Client: Which part of the target does this binder cover? The target is a Cro/Cl family transcriptional regulator from bacteria, and the binder is a 94-residue minibinder.
Target sequence: MIKIQLNELLEKQGRTMYWLAKQSGVRYATIFNLCKQDASKLRLSTIDQICKALGCQPGDLLIYLPDDKQIAKPKSKIKSEKE
Starting binder sequence: FKEAAKIAKRRFRRLLKSNGFSKSISRNSMNKFALYLGGMEKDYEKIVRRRVREAGSSSSSVRARIEREVLNPMIEMIAKTMMDLINEARRAQQ

Computed backbone of the complex, before any changes:
């Protein structure tokens, strides 16, 4: 899966989603949804706007996580130690 | 901010009703709007706290001025966010 690191970048820089919307011109809803990992598409122009505002590279924003390979059988050790 | 959010939610309900969206689409849109307003409230509080600290005053009149200065531009973003959600709801109903 692709993970979007926008919330982490904002926290690292001490910025708000509101600030990013104003600085980048990207809609607040888009920024909010990206921070909550609730986006089904992402335009290259949006990536450009965000990267300009944050001073980062697209590779800082997007991470590929091959989850289906790492947890093909989930490790549900719910009954591990309570202590 | 809470008064502005309350007014905005009321206006958004009327807007959803006037557009004739299904109950499920309207509920989804309201839930999203409430989430976005919650995010903006956290942002508002963070910005106000920082500006009050930078002003070096605990005066209630200074705080009230800062609150207005932060809130007023955010009202425009609230309005834009409402329209974004209406457009999203129209696409979902299609």
């Amino acid at each position: 899966m692709i993970k979007i690191q926008l919330n982490e970048l904002l926290e690292k820089q001490g910025r708000t989603m509101y600030w990013l919307a104003k600085q980048s011109g990207v809609r607040y809803a888009t920024i909010f949804n990206l921070c909550k990992q609730d986006a089904s598409k992402l335009r290259l122009s949006t990536i450009d706007q965000i990267c300009k505002a944050l001073g980062c590279q697209p590779g800082d924003l997007l991470i590929y996580l091959p989850d289906d390979k790492q947890i093909a059988k989930p490790k549900s050790k719910i009954k591990s130690e309570k202590e | 901010f809470k008064e502005a959010a309350k007014i905005a939610k009321r206006r958004f309900r009327r807007l959803l009703k006037s557009n004739g969206f299904s109950k499920s689409i309207s509920r989804n849109s309201m839930n999203k709007f409430a989430l976005y307003l919650g995010g903006m409230e956290k942002d508002y509080e963070k910005i106000v706290r920082r500006r009050v600290r930078e002003a070096g005053s605990s005066s209630s009149s200074v705080r009230a001025r800062i609150e207005r200065e932060v809130l007023n531009p955010m009202i425009e973003m609230i309005a834009k966010t409402m329209m974004d959600l209406i457009n999203e709801a129209r696409r979902a109903q299609q």

Consultant: It covers a mostly helical patch rich in aromatic side chains. The target's Tyr18, Tyr28 and Phe32 supply much of the surface, with Met17, Ala21, Lys22, Ala29 and Asn33 around them, and Thr16 and Arg27 in neighboring loops. The binder meets this patch with its second and third helices. On helix 2, Leu35 and Tyr36 lie against the target's Phe32, Met40 sits on Tyr28, and Asp43 and Ile47 reach Tyr18. On helix 3, Met74 and Met77 add greasy contact around Tyr18, while Asp84 forms a salt bridge with the target's Arg27. All of this, the shapes as well as the binding outcomes, is estimated by computation, and none of it has been measured.

Client: Start with binder position 35, on helix 2, where leucine touches the target's Phe32. What does methionine in place of Leu35 do?

Consultant: This swap is predicted to strengthen binding, so it is carried forward and the methionine variant becomes the best design so far. Leucine rests on the target's Phe32 before the change, and methionine rests on the same ring after it. Both side chains are nonpolar and suit an aromatic neighbor. Methionine's longer, more flexible chain may fit the ring better, but that is an inference, because the listed contact is the same in both models.

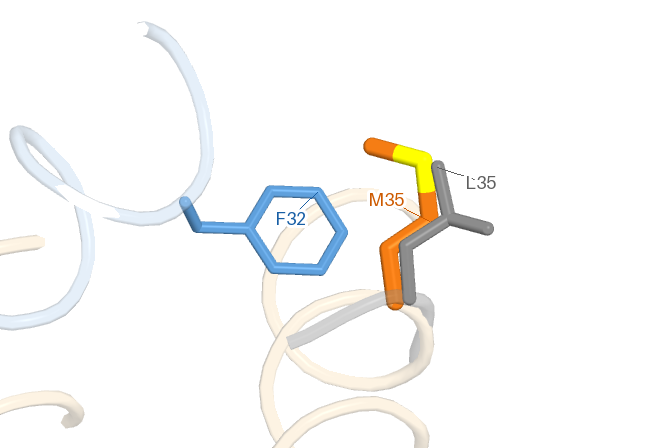
Methionine (orange) in place of the binder's Leu35 (gray), beside the target's Phe32 (blue). Only one of the repeated predictions is pictured each time, with dashes for its possible hydrogen bonds; the text follows the consensus of the predictions, so the two can differ.

Client: The neighboring Tyr36 touches the target's Tyr28, Ala29 and Phe32 and also hydrogen-bonds to its Asn33. What about phenylalanine in place of Tyr36, which removes only the hydroxyl?

Consultant: That variant is predicted to weaken binding greatly, and the tyrosine stays. Phenylalanine still lies against the target's Tyr28 and Phe32, but the hydrogen bond to Asn33 and the contact with Ala29 are gone. The likely reason is that the ring alone is not enough here, since the hydroxyl also serves a polar neighbor. Other contacts shift too: the binder's Asp43 gains a hydrogen bond to the backbone of the target's Met17 and Thr81 comes to touch Ala29, while Met77 leaves Ala21 and Asp84 no longer lies against Arg27. The lost hydroxyl may therefore not account for the whole drop.

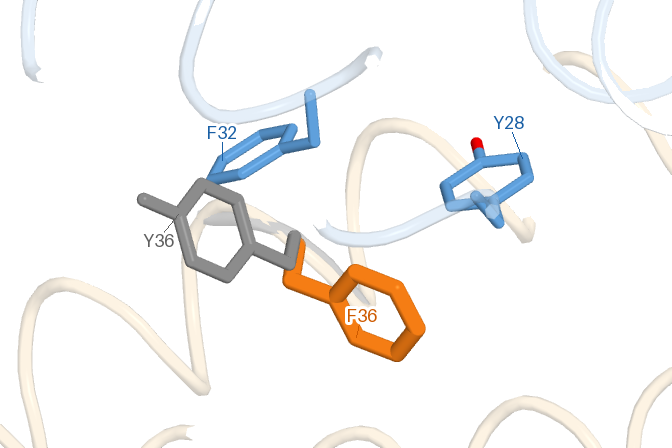
Phenylalanine in place of the binder's Tyr36, with the old binder laid onto the new pose, near the target's Tyr28 and Phe32.

Client: Gly39 has no side chain, and its backbone hydrogen-bonds to the target's Tyr28. What follows from arginine in place of Gly39?

Consultant: Binding is predicted to weaken, so glycine is kept. The arginine side chain finds new neighbors, the target's Met17 and Phe32, but the backbone hydrogen bond to Tyr28 disappears. A plausible reading is that a large side chain disturbs the close approach that glycine allows, and that the new contacts do not make up for it.

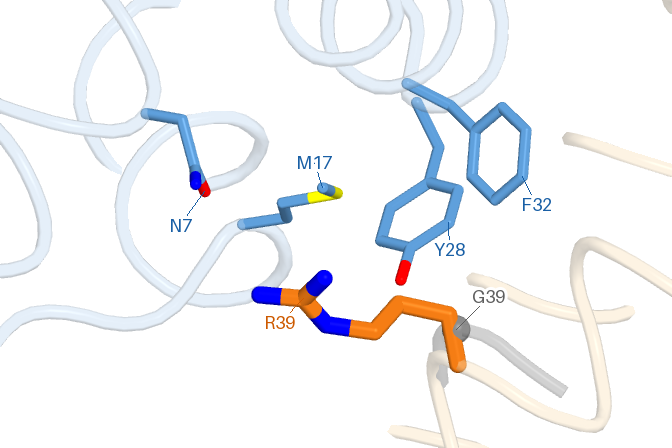
Arginine in place of the binder's Gly39, near the target's Asn7, Met17, Tyr28 and Phe32.

Client: Asp43 is busy. It touches the target's Thr16 and Tyr18, and its side chain hydrogen-bonds to Tyr28 and to the backbone of Tyr18. How does tryptophan in place of Asp43 fare?

Consultant: It is predicted to weaken binding greatly, and aspartate remains. The model no longer settles on a trustworthy arrangement of the two proteins, so there are no new contacts to interpret. Tryptophan is much larger than aspartate and carries no negative charge, so it probably cannot take over the acid's polar role.

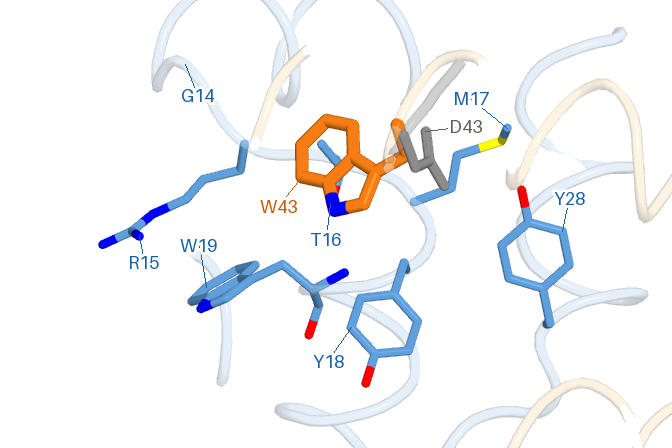
Tryptophan in place of the binder's Asp43, laid onto the earlier design's pose, near the target's Gly14, Arg15, Thr16, Met17, Tyr18, Trp19 and Tyr28.

Client: Then take a small polar residue at the same position: serine in place of Asp43.

Consultant: Serine, too, is predicted to weaken binding by a large margin, and the best design so far is unchanged. Again the complex has no reliable predicted arrangement. Serine can form hydrogen bonds, but it is shorter than aspartate and uncharged. Bulk is therefore not the only problem at this position; losing the acid is a likelier common thread.

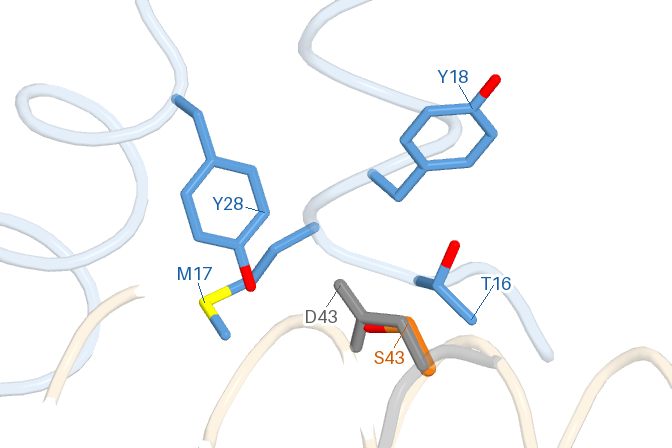
Serine in place of the binder's Asp43, laid onto the earlier design's pose, near the target's Thr16, Met17, Tyr18 and Tyr28.

Client: Back to position 39, this time with a greasy, branched side chain: isoleucine in place of Gly39.

Consultant: The prediction is a large loss of binding, and glycine stays. Where arginine still gives a readable interface, isoleucine leaves no dependable pose at all. Both swaps put a side chain where glycine has none, which suggests that the space is tight. The contacts do not show why isoleucine fares worse than arginine.

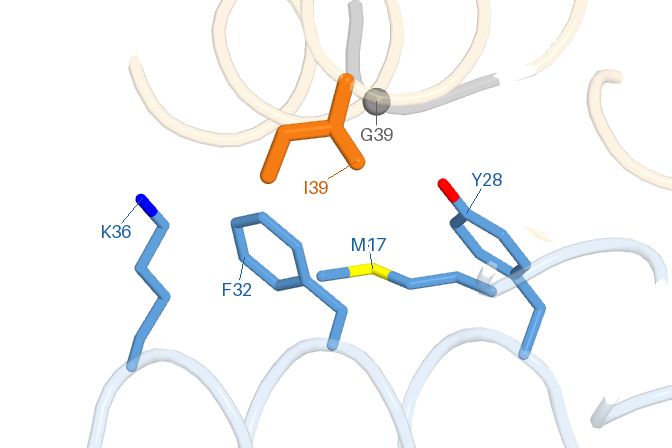
Isoleucine in place of the binder's Gly39, near the target's Met17, Tyr28, Phe32 and Lys36.

Client: Farther along helix 2, Ile47 lies against the target's Thr16 and Tyr18. What does glutamine in place of Ile47 do?

Consultant: It is predicted to weaken binding greatly, so isoleucine is retained. Glutamine keeps no lasting contact with the target, whereas isoleucine touches both Thr16 and Tyr18. The probable cause is polarity: glutamine's amide is a poor replacement for a greasy side chain against the tyrosine ring.

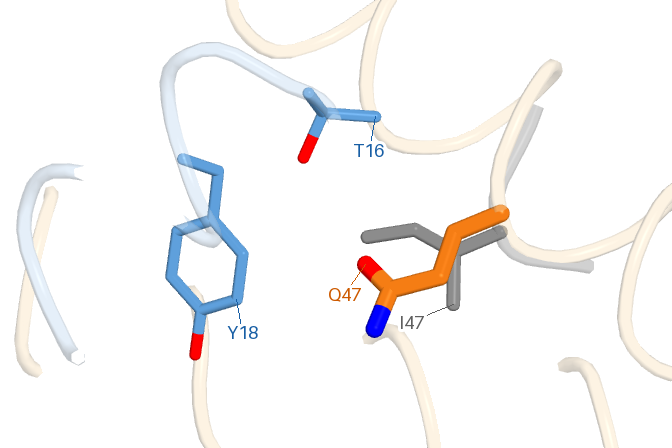
Glutamine in place of the binder's Ile47, near the target's Thr16 and Tyr18.

Client: On helix 3, the binder's Arg91 sits close to the target's Arg27, positive beside positive. What happens with methionine in place of Arg91?

Consultant: Predicted binding stays about the same, and the swap is not adopted. The like charge near the target's Arg27 is removed, but methionine makes no steady contact of its own. Any repulsion between the two arginines seems to cost little in this model.

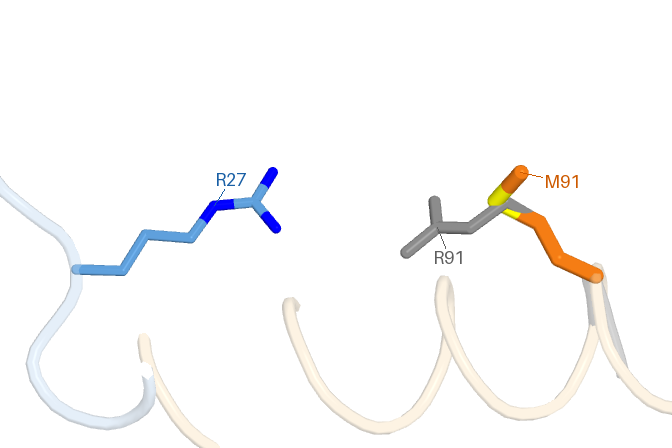
Methionine in place of the binder's Arg91, near the target's Arg27.

Client: And if the side chain is cut back almost entirely, with alanine in place of Arg91?

Consultant: Again there is no real change in predicted binding, and arginine stays. Alanine also removes the like charge and also leaves the target untouched. Together the two variants suggest that this position has little influence, whether the replacement is long or short.

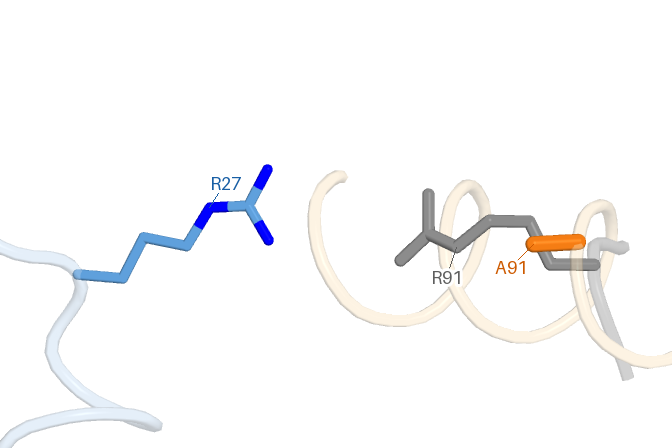
Alanine in place of the binder's Arg91, near the target's Arg27.

Client: Glu88, also on helix 3, has no lasting contact with the target. Consider aspartate in place of Glu88, which keeps the negative charge on a shorter side chain.

Consultant: This swap is predicted to strengthen binding, and it is carried forward. The best design so far now holds both Met35 and Asp88. Glutamate makes no steady contact, while aspartate forms a salt bridge with the target's Arg27, the same residue that the binder's Asp84 already engages. The gain plausibly comes from that added attraction between opposite charges.

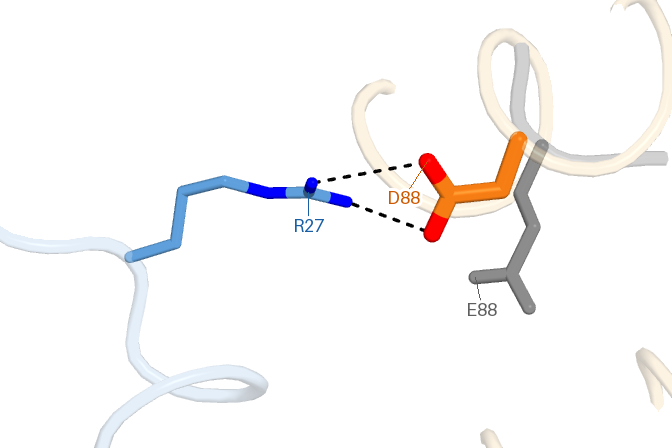
Aspartate in place of the binder's Glu88, near the target's Arg27.

Client: Return to position 43 with asparagine in place of Asp43. It is nearly the same size and shape as aspartate, but neutral.

Consultant: Binding is predicted to weaken greatly, and aspartate holds its place. Once more no pose can be trusted. Because asparagine is so close in size and still polar, this variant points most directly to the negative charge as the feature that matters. That remains an inference, since the contacts include no positively charged target partner for Asp43.

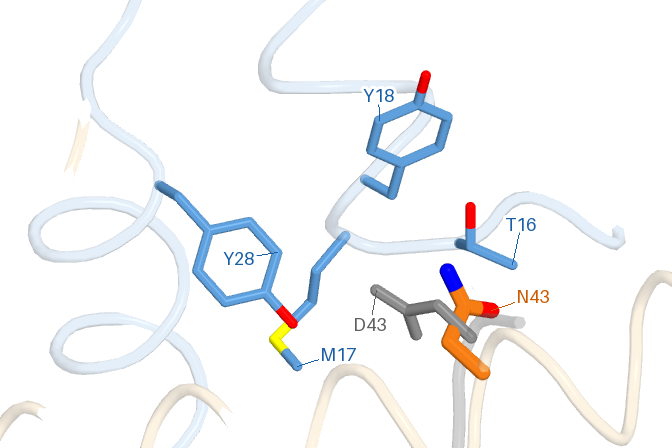
Asparagine in place of the binder's Asp43, laid onto the earlier design's pose, near the target's Thr16, Met17, Tyr18 and Tyr28.

Client: Met82 is on helix 3 but has no steady contact with the target. What does alanine in place of Met82 change?

Consultant: Next to nothing: predicted binding is about level, and methionine is kept. Neither side chain has a lasting contact with the target, so trimming one that lies outside the interface would be expected to matter little.

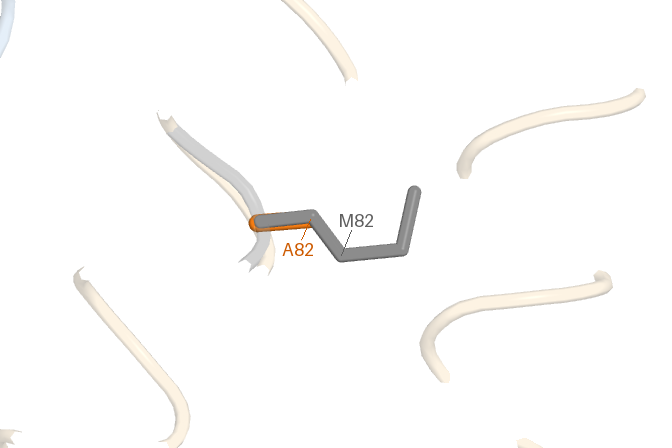
Alanine in place of the binder's Met82, with no target residue close enough to be drawn.

Client: With so many aromatic rings on the target, what about phenylalanine in place of Asp43?

Consultant: It is predicted to weaken binding greatly, and aspartate stays. As with the other replacements here, the model offers no dependable arrangement. Phenylalanine might be expected to suit aromatic neighbors, but it has neither charge nor hydrogen-bonding ability, and nearby rings do not appear to compensate.

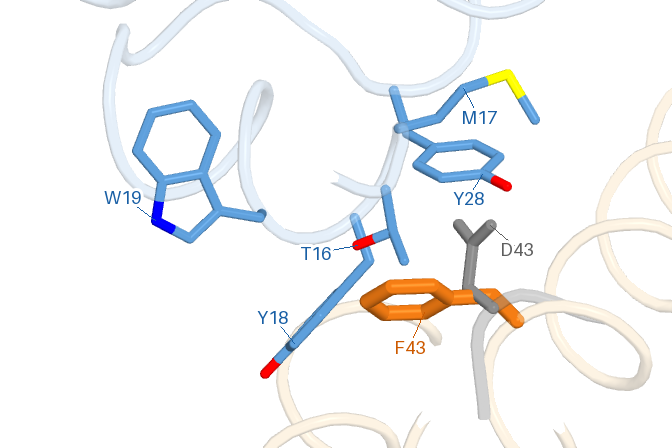
Phenylalanine in place of the binder's Asp43, laid onto the earlier design's pose, near the target's Thr16, Met17, Tyr18, Trp19 and Tyr28.

Client: Pro73, on helix 3, only grazes the target's Tyr18. How does aspartate in place of Pro73 compare?

Consultant: Predicted binding is about equal, so proline remains. The variant does gain a hydrogen bond to the target's Tyr18, made by the binder's backbone rather than by the new acidic side chain. The contacts do not explain why this brings no benefit.

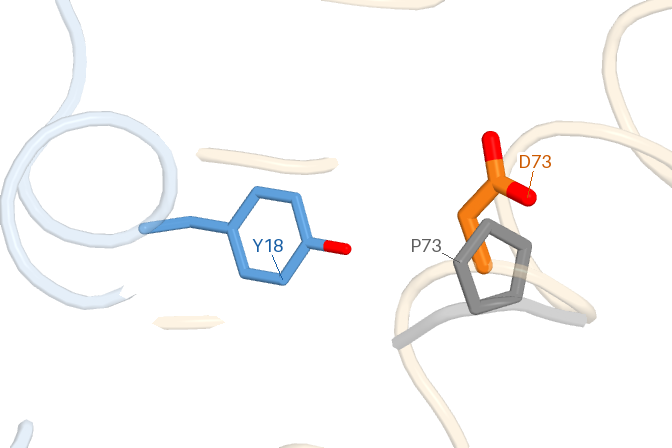
Aspartate in place of the binder's Pro73, near the target's Tyr18.

Client: Now test the acid at position 88, which forms the salt bridge with the target's Arg27. What does alanine in place of Asp88 do?

Consultant: It is predicted to weaken binding, and aspartate is kept. Alanine has no charge and no steady contact, so the salt bridge with Arg27 is lost. That fits the idea that the salt bridge contributes to the predicted strength.

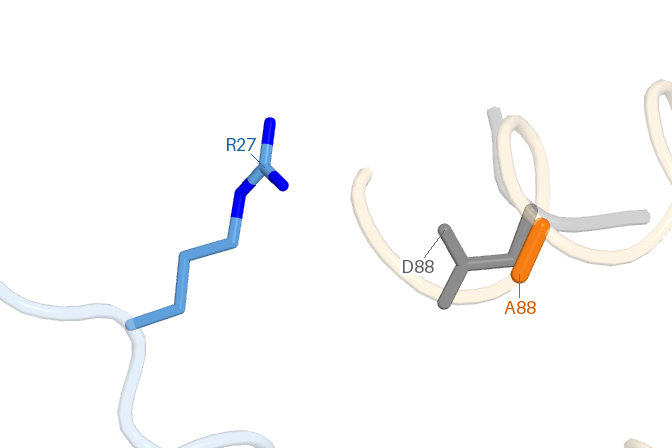
Alanine in place of the binder's Asp88, near the target's Arg27.

Client: Would a small polar residue do instead, with serine in place of Asp88?

Consultant: Serine is also predicted to weaken binding, and the best design so far stands. It makes no lasting contact with Arg27, so polarity without charge seems insufficient. Elsewhere, the binder's Asp43 gains a hydrogen bond to the backbone of the target's Met17, and Met77 loses its contact with Lys22. Those shifts blur the cause a little, but alanine points the same way.

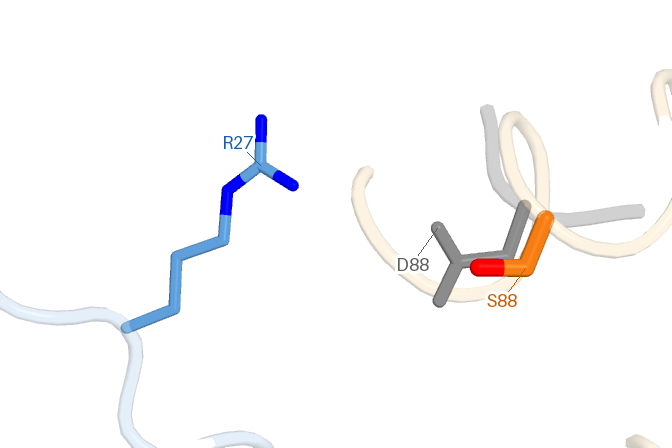
Serine in place of the binder's Asp88, near the target's Arg27.

Client: Lys46, on helix 2, lies against the target's Thr16. What about phenylalanine in place of Lys46?

Consultant: Predicted binding is about unchanged, and lysine stays. Phenylalanine touches the same threonine, so a charged chain is exchanged for an aromatic one without altering the listed contact. Neither seems to have a clear advantage beside this small residue.

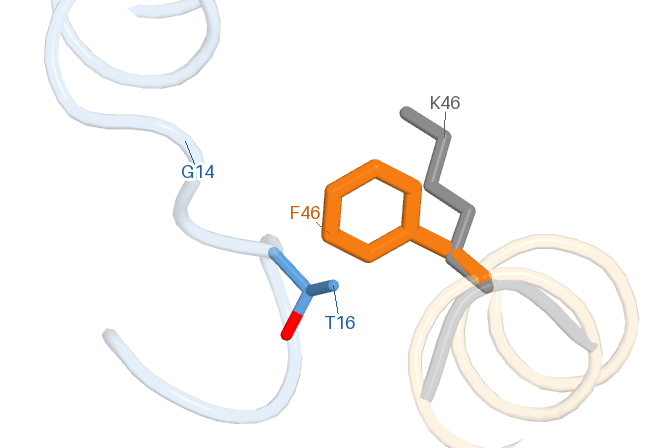
Phenylalanine in place of the binder's Lys46, near the target's Gly14 and Thr16.

Client: Which design comes out on top, then?

Consultant: The one carrying two swaps, methionine in place of Leu35 and aspartate in place of Glu88. It is predicted to bind more strongly than the starting design, and its modelled interface is confident.
Final binder sequence: FKEAAKIAKRRFRRLLKSNGFSKSISRNSMNKFAMYLGGMEKDYEKIVRRRVREAGSSSSSVRARIEREVLNPMIEMIAKTMMDLINDARRAQQ

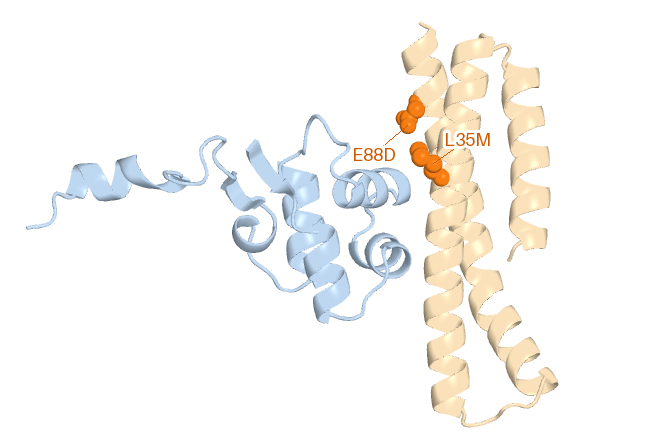
The whole final complex, with the target in pale blue, the binder in pale orange and the side chains that differ from the start as orange spheres.

Client: What does this target want from a binder?

Consultant: The predictions favor a greasy helix face with a few exact polar contacts. At position 35, a nonpolar side chain suits the target's Phe32, and methionine is preferred to leucine. Position 36 favors tyrosine, whose ring meets the aromatic patch while its hydroxyl goes with the hydrogen bond to Asn33. Position 47 favors a greasy side chain such as isoleucine against Thr16 and Tyr18, and glutamine is best avoided. Met40, Met74 and Met77 also touch the tyrosines, though no swap tests them.

Client: And where do size and charge matter most?

Consultant: Position 39 favors glycine, as both larger side chains tried there are predicted to cost binding. Position 43 favors aspartate: large or small, polar or greasy, every neutral replacement tried is predicted to do great harm. Glutamate is untested there, so the need for an acid is better supported than the need for aspartate itself. Near the target's Arg27, position 88 favors aspartate, because glutamate, alanine and serine all lack the salt bridge and are predicted to bind less well. Asp84 bonds to the same arginine but is untested. Positions 46, 73, 82 and 91 look tolerant of the swaps tried, so they offer room for change but little sign of added strength.